The target is a DUF4878 domain-containing protein from an unclassified Nitrospinota bacterium, possibly just one domain of it. Our starting design, a 66-residue minibinder, lies against it mainly through its second and third helices. Every structure and binding outcome here is computed by a predictive model, not measured.

Target sequence: MKKNLSILLAVLISAFIGCNWSQADLPKEPPEEVVKRFYFLLSQKGKAPAAEARKLISTKFGTIEEDTFMRWTEQYDPDTKIKIMDSSISNKKDAKGNIIARVTVEYSVPSAFGTPFTSKSQTNLILDEKEKRWKIDFMAETKDEESFRKEG

Starting binder: MREERKKLLKELKRKYRQLVKEGKSDKEQKSLLFEYIDKLIKELPDQDPFYFYASGDKIIREVKNE

Here is the predicted structure of the unmutated complex.
Amino acid sequence: MKKNLSILLAVLISAFIGCNWSQADLPKEPPEEVVKRFYFLLSQKGKAPAAEARKLISTKFGTIEEDTFMRWTEQYDPDTKIKIMDSSISNKKDAKGNIIARVTVEYSVPSAFGTPFTSKSQTNLILDEKEKRWKIDFMAETKDEESFRKEG
Amino acid sequence: MREERKKLLKELKRKYRQLVKEGKSDKEQKSLLFEYIDKLIKELPDQDPFYFYASGDKIIREVKNE
Repeated sequence: MKKNLSILLAVLISAFIGCNWSQADLPKEPPEEVVKRFYFLLSQKGKAPAAEARKLISTKFGTIEEDTFMRWTEQYDPDTKIKIMDSSISNKKDAKGNIIARVTVEYSVPSAFGTPFTSKSQTNLILDEKEKRWKIDFMAETKDEESFRKEG
Repeated sequence: MREERKKLLKELKRKYRQLVKEGKSDKEQKSLLFEYIDKLIKELPDQDPFYFYASGDKIIREVKNE
């Protein structure tokens, strides 16, 4: 019920003239699907899938060099299992005017002891205005916690 | 975990500054930095290695632009 009220309020507010971004500009592929596709490509192992995965990374705040990216892909365990735990798009732009999203990913790596090693990480994404696509920003700090954070 | 990562990144940046001060070539500076990162990741098997590799490129840019 509160979520339905929030959606209704957001529709009414969309007529505002201001600094808010327009939802009509969002890509069809949501942020969590970009993250899933990124790790799927890494699991394929090989230059071609790695090159495609690298294209999913934002260059807005700097480029990850190809040789650096390839070093990392050599360490990625292809048996890693990926689970999307949460995905959200911030309702406000960051201080630099970027539209941002956050995806919480749980990944599990098989262990010799039978229990998989599991960890969670939060992956930030930035909307690339030129390509109209979500791009992963591995260099982002989690400084803008207020717009994503629930209690805790 | 977060504070451990920050401490490790500060140490990596300091090591890279040292390499720059020693007057090594740009290629050698980068190679030695990423050798340190390779070693670090093997000692931290429960952490996502991409964080440290991406940070390596960021460190290089930050130090070179100081």

The binder's third helix sets Phe50 among the target's Ile57, Ile64, Phe69, Trp72 and Phe138, while its second helix runs past the target's Asp67, Thr68 and Arg71. Each step alters the best design so far, the incumbent.

## Step 1: position 34

Does F34D, in the binder's second helix, leave predicted binding unchanged? No, it goes down. Phe34 rests against the target's Thr68 and Arg71, and with aspartate the model cannot place the binder reliably. An acid near arginine sounds attractive, but this spot probably needs the ring's broad surface.

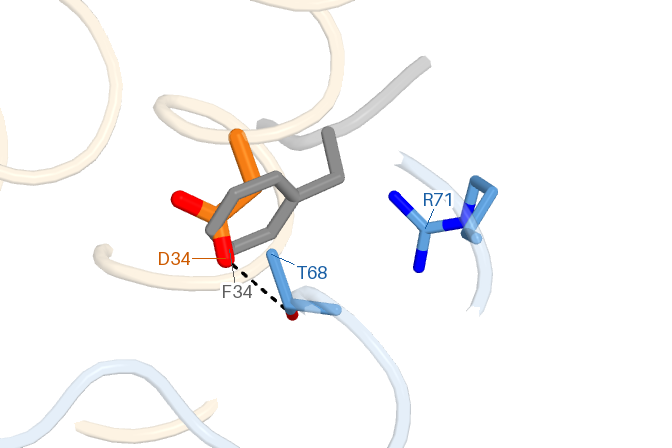
F34D beside the target's Thr68 and Arg71, with the old side chain gray, the new one orange and target residues blue. Dashes in these pictures mark polar contacts in a single prediction; a bond that most other predictions lack is treated as absent in the text.

## Step 2: position 38

What is D38N, one turn along, likely to do to binding? Likely diminish it. Asp38 forms a salt bridge with the target's Arg71, and the variant has no dependable pose. Asparagine is nearly the same size but neutral, which suggests that the charge matters. We keep the starting design.

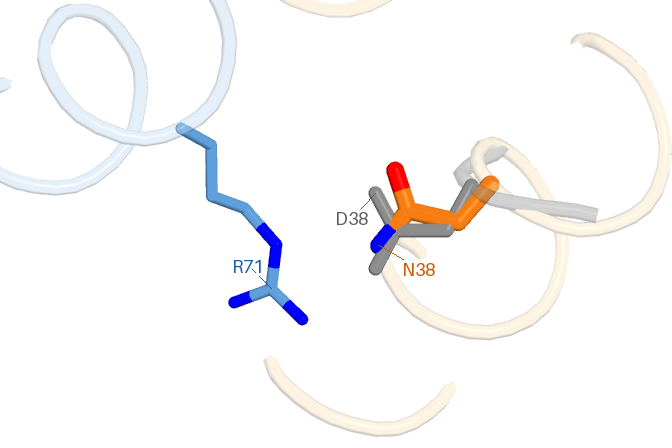
D38N near the target's Arg71, with the variant laid onto the earlier pose.

## Step 3: positions 2 and 51

How would you classify R2K with Y51F for predicted affinity: enhancing, neutral or detrimental? Enhancing. In the first helix, Arg2 hydrogen-bonds to the target's Thr142, whereas Lys2 only grazes Glu141. In the third, Tyr51 has no lasting partner, whereas Phe51 settles against the target's Met139. Shedding a hydroxyl may suit that greasy neighbor, but we cannot divide the credit. Both swaps enter the incumbent.

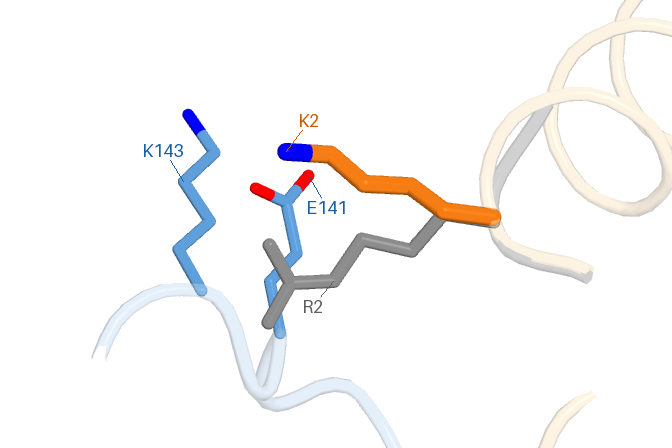
R2K near the target's Glu141 and Lys143, with the old binder laid onto the new pose.

## Step 4: position 2

Can you tell me whether predicted binding gets worse or better with K2E? Worse, most likely. Lys2 just brushes the target's Glu141, and with glutamate no convincing complex emerges. Like charges may repel in this design, though so faint a contact hardly explains the result. Lys2 stays.

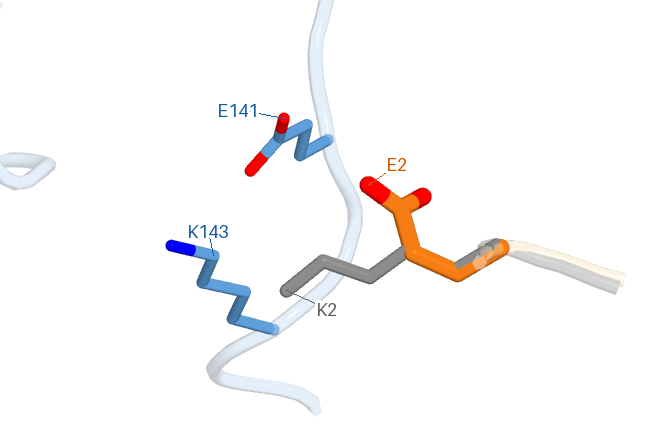
K2E near the target's Glu141 and Lys143, with the variant laid onto the earlier pose.

## Step 5: positions 30 and 50

Is the binder predicted to be worse than the incumbent after K30R and F50M? No, it binds about the same. In the second helix, Lys30's salt bridge with the target's Asp67 gives way to a hydrogen bond from Arg30 to Thr68. Met50, flexible and nonpolar, keeps Phe50's target neighbors except Ile57. The swaps could each be harmless or could offset each other, and neither is kept.

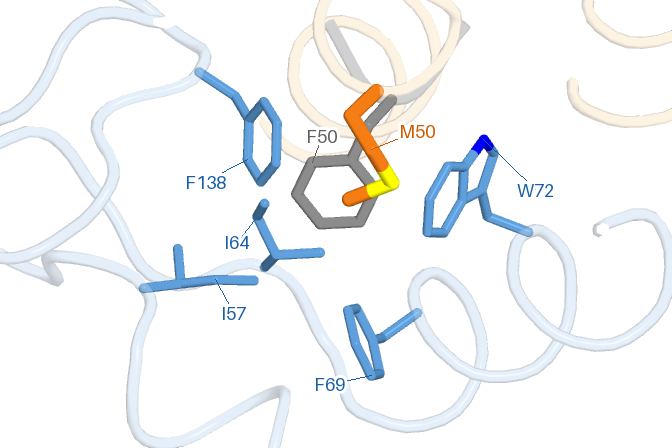
F50M among the target's Ile57, Ile64, Phe69, Trp72 and Phe138.

## Step 6: position 50

If we swap in F50E, is the binder expected to hold the target any differently? Yes, it loses hold. Phe50 sits in the target's hydrophobic pocket, lined by Phe69, Trp72 and Phe138, and the glutamate variant finds no trustworthy placement. Burying a charge without a partner is costly, which is the probable reason.

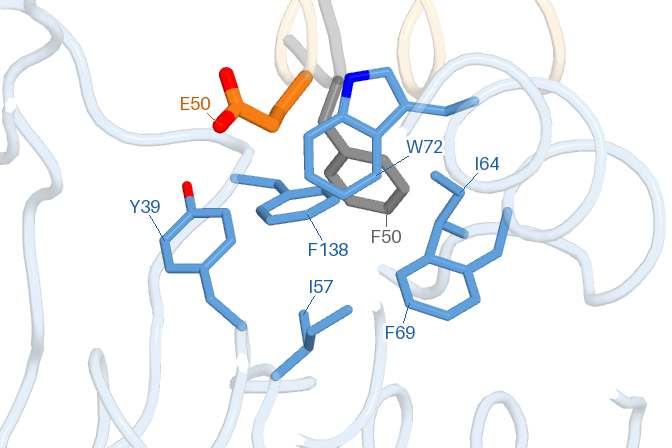
F50E with the target's Tyr39, Ile57, Ile64, Phe69, Trp72 and Phe138.

## Step 7: positions 51 and 54

Do F51W and A54P, both in the third helix, leave modelled binding unchanged? No, it falls. Phe51 and Ala54 both touch the target's Met139, Ala54 also meets Ile64, and the variant's position is uncertain. Proline may disrupt the helix or tryptophan may crowd the site; we cannot tell which. The incumbent stands.

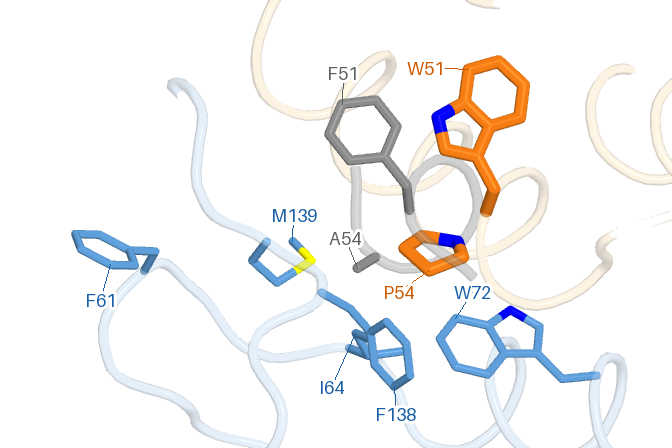
A54P and F51W near the target's Ile64, Trp72, Phe138 and Met139.

## Step 8: position 35

What is E35D, in the second helix, likely to do to binding? Likely enhance it. Glu35 only skims the target's Arg71, but Asp35 makes a salt bridge with it. The charge is the same, so the shorter chain presumably positions it better. Asp35 joins the incumbent.

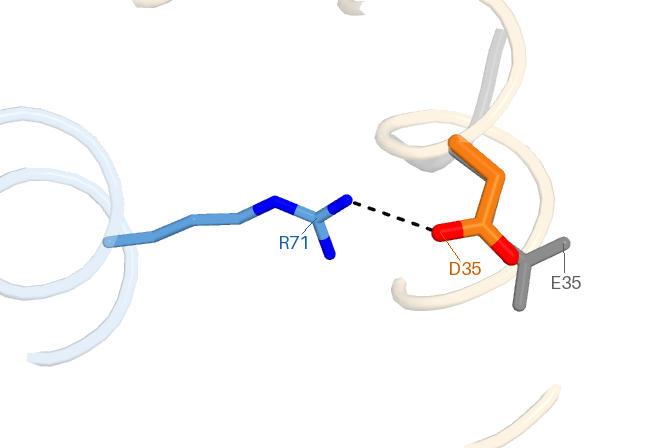
E35D beside the target's Arg71.

## Step 9: position 50

Is the computed effect of F50L on affinity enhancing, neutral or detrimental? Enhancing. Leucine gives up phenylalanine's contacts with the target's Ile57 and Ile64, keeps Phe69, Trp72 and Phe138, and reaches Phe38. Its branched shape seems to fit this aromatic lining better than a flat ring does. We carry Leu50 forward.

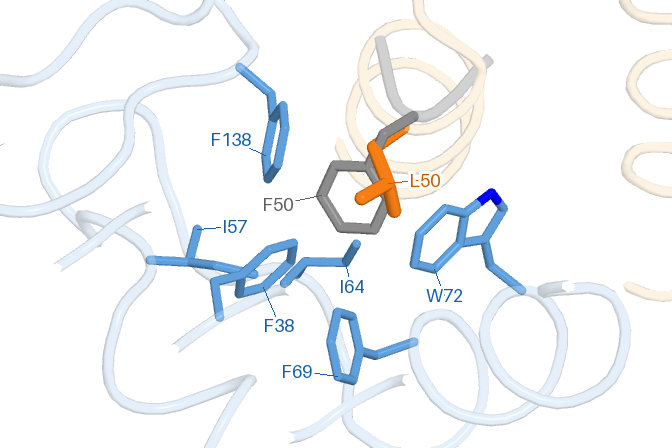
F50L among the target's Phe38, Ile57, Ile64, Phe69, Trp72 and Phe138.

## Step 10: positions 31 and 50

Does predicted binding get worse or better with S31A and L50F? Much worse, most likely. In the second helix, Ala31 grazes the target's Arg71 just as Ser31 does. Phe50 regains Ile57 and Ile64 but loses Phe38. Elsewhere, the binder's Tyr53 loses its hydrogen bond to Arg71, and its Arg61 loses a salt bridge with Glu65. Undoing the previous step plausibly contributes, though S31A may share the blame. Both are dropped.

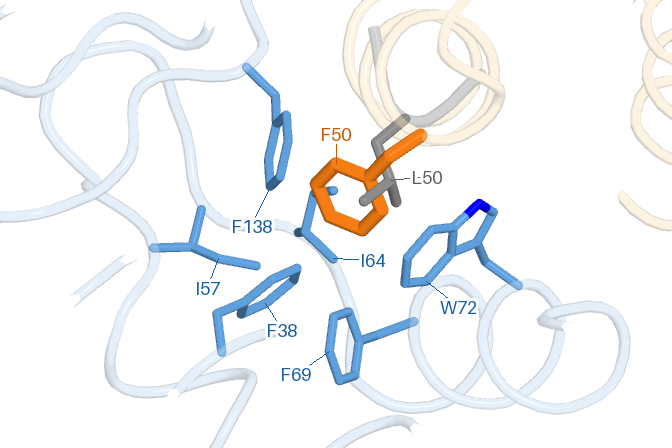
L50F among the target's Phe38, Ile57, Ile64, Phe69, Trp72 and Phe138.

## Step 11: position 50

Is the binder expected to be worse than the incumbent after L50P? Yes, it binds far worse. Proline retains the target's Trp72 and Phe138 but misses Phe38 and Phe69. The binder's Phe51 leaves Met139, its Asp48 leaves Phe138, and its Phe34 loses a backbone hydrogen bond with Arg71, although Lys58 now touches Met139. Proline probably underfills the pocket and may shift the helix.

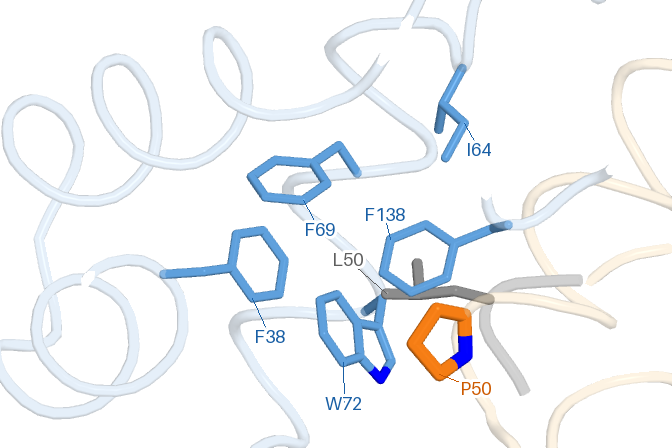
L50P with the target's Phe38, Ile64, Phe69, Trp72 and Phe138.

## Step 12: position 35

With D35L, does the modelled binder hold on any differently? Yes, it loses a great deal of hold. Asp35's salt bridge with the target's Arg71 becomes a glancing touch. The binder's Phe34 and Tyr53 also lose their hydrogen bonds with that arginine, while Ala54 picks up Ile64. We can infer that Asp35 steadies Arg71 for its other partners, as uncharged leucine cannot.

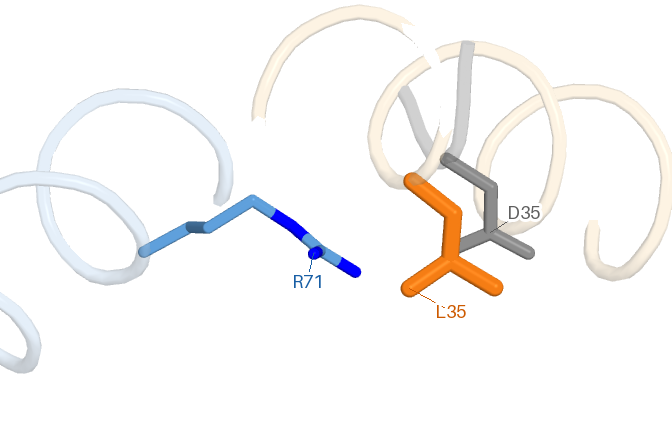
D35L beside the target's Arg71.

## Step 13: position 61

Does R61Q, late in the third helix, leave predicted binding unchanged? No, it drops sharply. Arg61 hydrogen-bonds to the backbone of the target's Thr63 and pairs with Glu65. Gln61 makes no consistent contact, and the binder's Tyr53 loses its bond to Arg71. Glutamine seems too short, or to lack the charge, for this target loop.

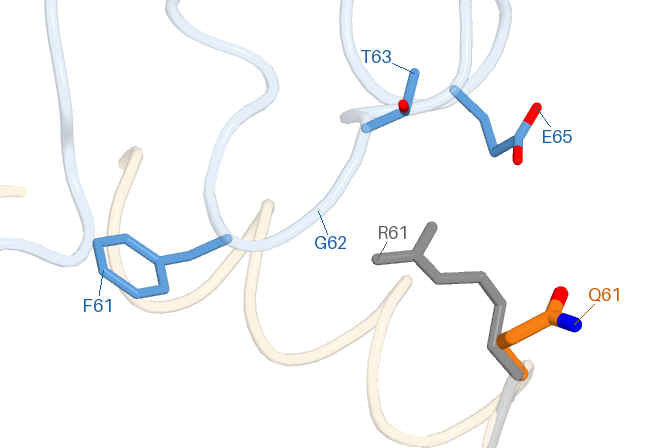
R61Q near the target's Phe61, Gly62, Thr63 and Glu65.

## Step 14: position 53

What is Y53M, in the same helix, likely to do to binding? Likely diminish it greatly. Tyr53 lies against the target's Thr68, Arg71 and Trp72 and hydrogen-bonds to Arg71 and Gln75. With methionine, the model settles on no reliable arrangement. Losing both ring and hydroxyl is the likely cost, so the incumbent remains.

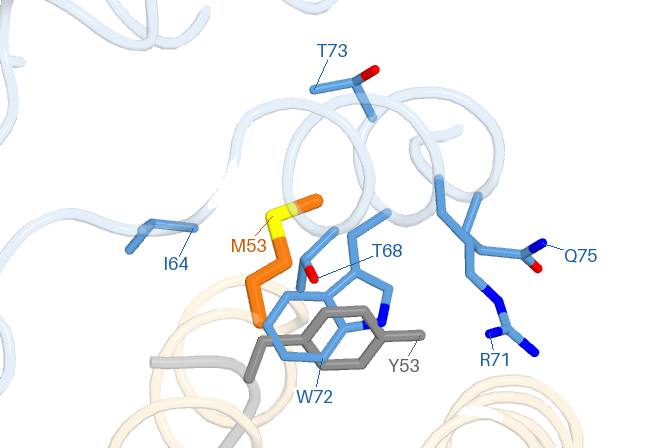
Y53M near the target's Thr68, Arg71, Trp72 and Gln75.

## Step 15: position 54

Would you class A54M as enhancing, neutral or detrimental for predicted affinity? Enhancing. In the incumbent, little Ala54 touches only the target's Met139. Met54 keeps that contact and extends to Ile57, Gly62, Thr63, Ile64 and Phe138. A long, pliable, nonpolar chain apparently fills space that alanine leaves empty between these loops. This is our new incumbent.

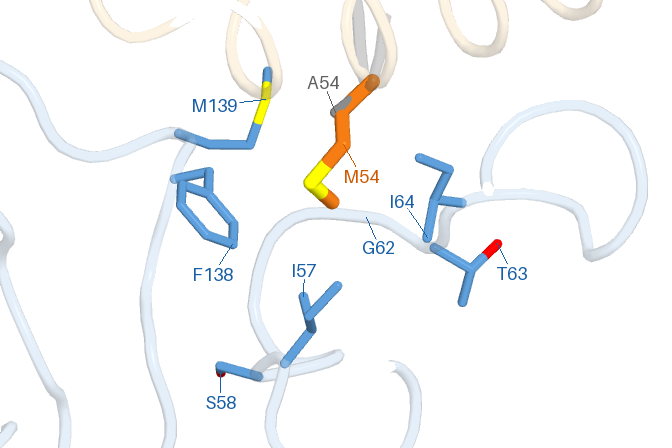
A54M among the target's Ile57, Gly62, Thr63, Ile64, Phe138 and Met139.

## Step 16: position 61

Can you tell me whether binding gets worse or better with R61K? Most likely neither, by the model's reckoning. Arg61's salt bridge with the target's Glu65 is exchanged for a hydrogen bond from Lys61 to Thr63. Set beside glutamine, this suggests that a long, positive side chain matters more than its exact partner. Arg61 stays.

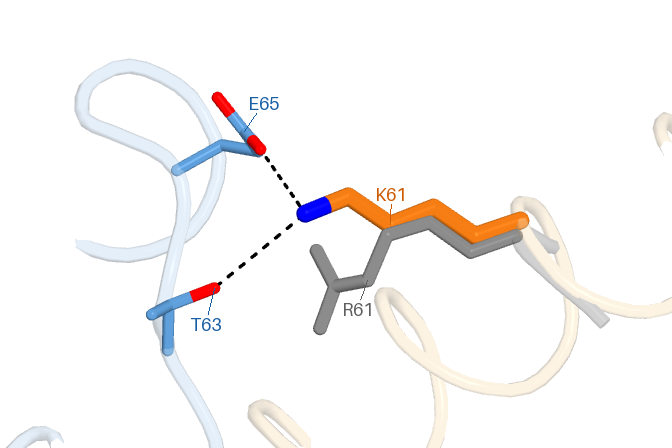
R61K near the target's Thr63 and Glu65.

## Step 17: position 30

Is the binder predicted to be worse than the incumbent after K30R alone? Yes, it binds worse. Lysine and arginine both form a salt bridge with the target's Asp67 and a hydrogen bond to Thr68, so the local contacts offer no explanation. The binder's Tyr53 does lose its bond to Arg71, perhaps through a small shift. This swap showed no net cost alongside F50M in an earlier design, so context may matter. We keep Lys30.

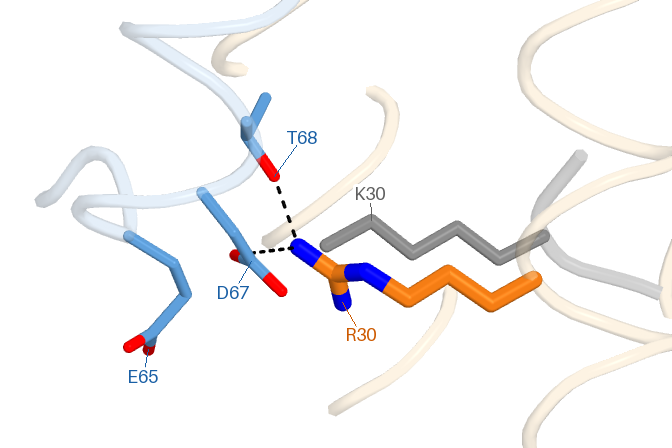
K30R near the target's Glu65, Asp67 and Thr68.

## Step 18: position 2

If we swap K2E into the present incumbent, is it expected to hold on any differently? Not really; about the same as before. Lys2 now forms a salt bridge with the target's Glu141. Glu2 sits against that like charge but pairs with Lys143, which may compensate. The same swap hurt in step 4, so perhaps the interface has since become more forgiving. Lys2 remains.

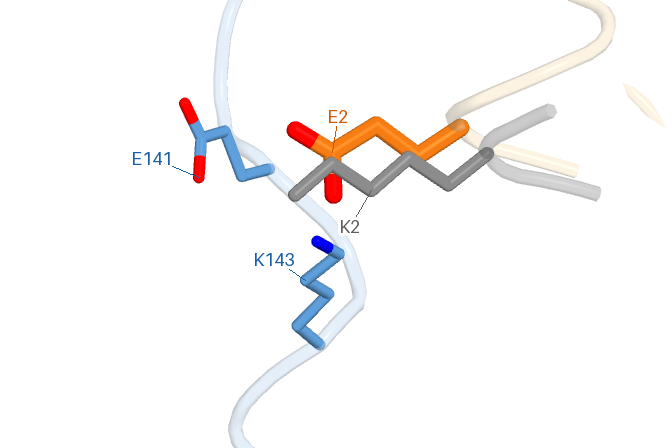
K2E near the target's Glu141 and Lys143.

## What this target wants

The best design is the one from step 15, carrying R2K, E35D, F50L, Y51F and A54M. It is predicted to bind far better than the start, with a confidently modelled interface.

Final binder: MKEERKKLLKELKRKYRQLVKEGKSDKEQKSLLFDYIDKLIKELPDQDPLFFYMSGDKIIREVKNE

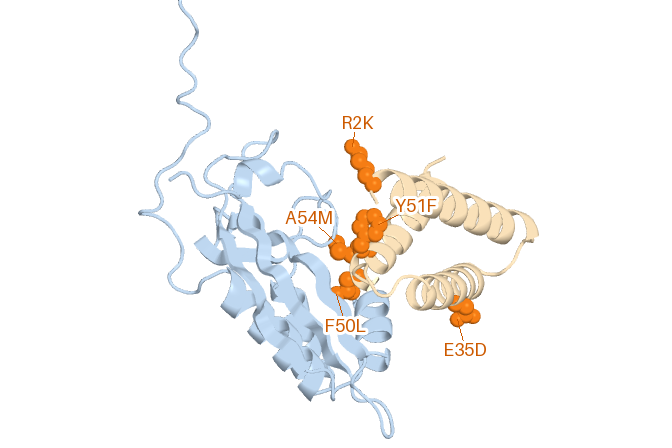
The final complex, with the target pale blue, the binder pale orange and side chains that differ from the start as orange spheres.

The predictions favor a hydrophobic center on the binder's third helix: leucine at 50 in the target's aromatic pocket, and methionine at 54 between the loops bearing Ile64 and Met139. Phe51 lies alongside, though its contribution is never isolated.

They also favor surrounding the target's Arg71 with the binder's Phe34, Tyr53, Asp35 and Asp38, which supply both aromatic surface and negative charge. At the edges, they prefer lysine at 30, facing the target's Asp67, and arginine or lysine at 61, facing the Thr63 to Glu65 loop. The binder's Pro49 and Asp57 also touch the target but go untested, and the preference at position 2 depends on the rest of the design.

The predictions argue against an acid or proline at 50, against giving up the rings at 34 and 53, and against neutralizing 35, 38 or 61.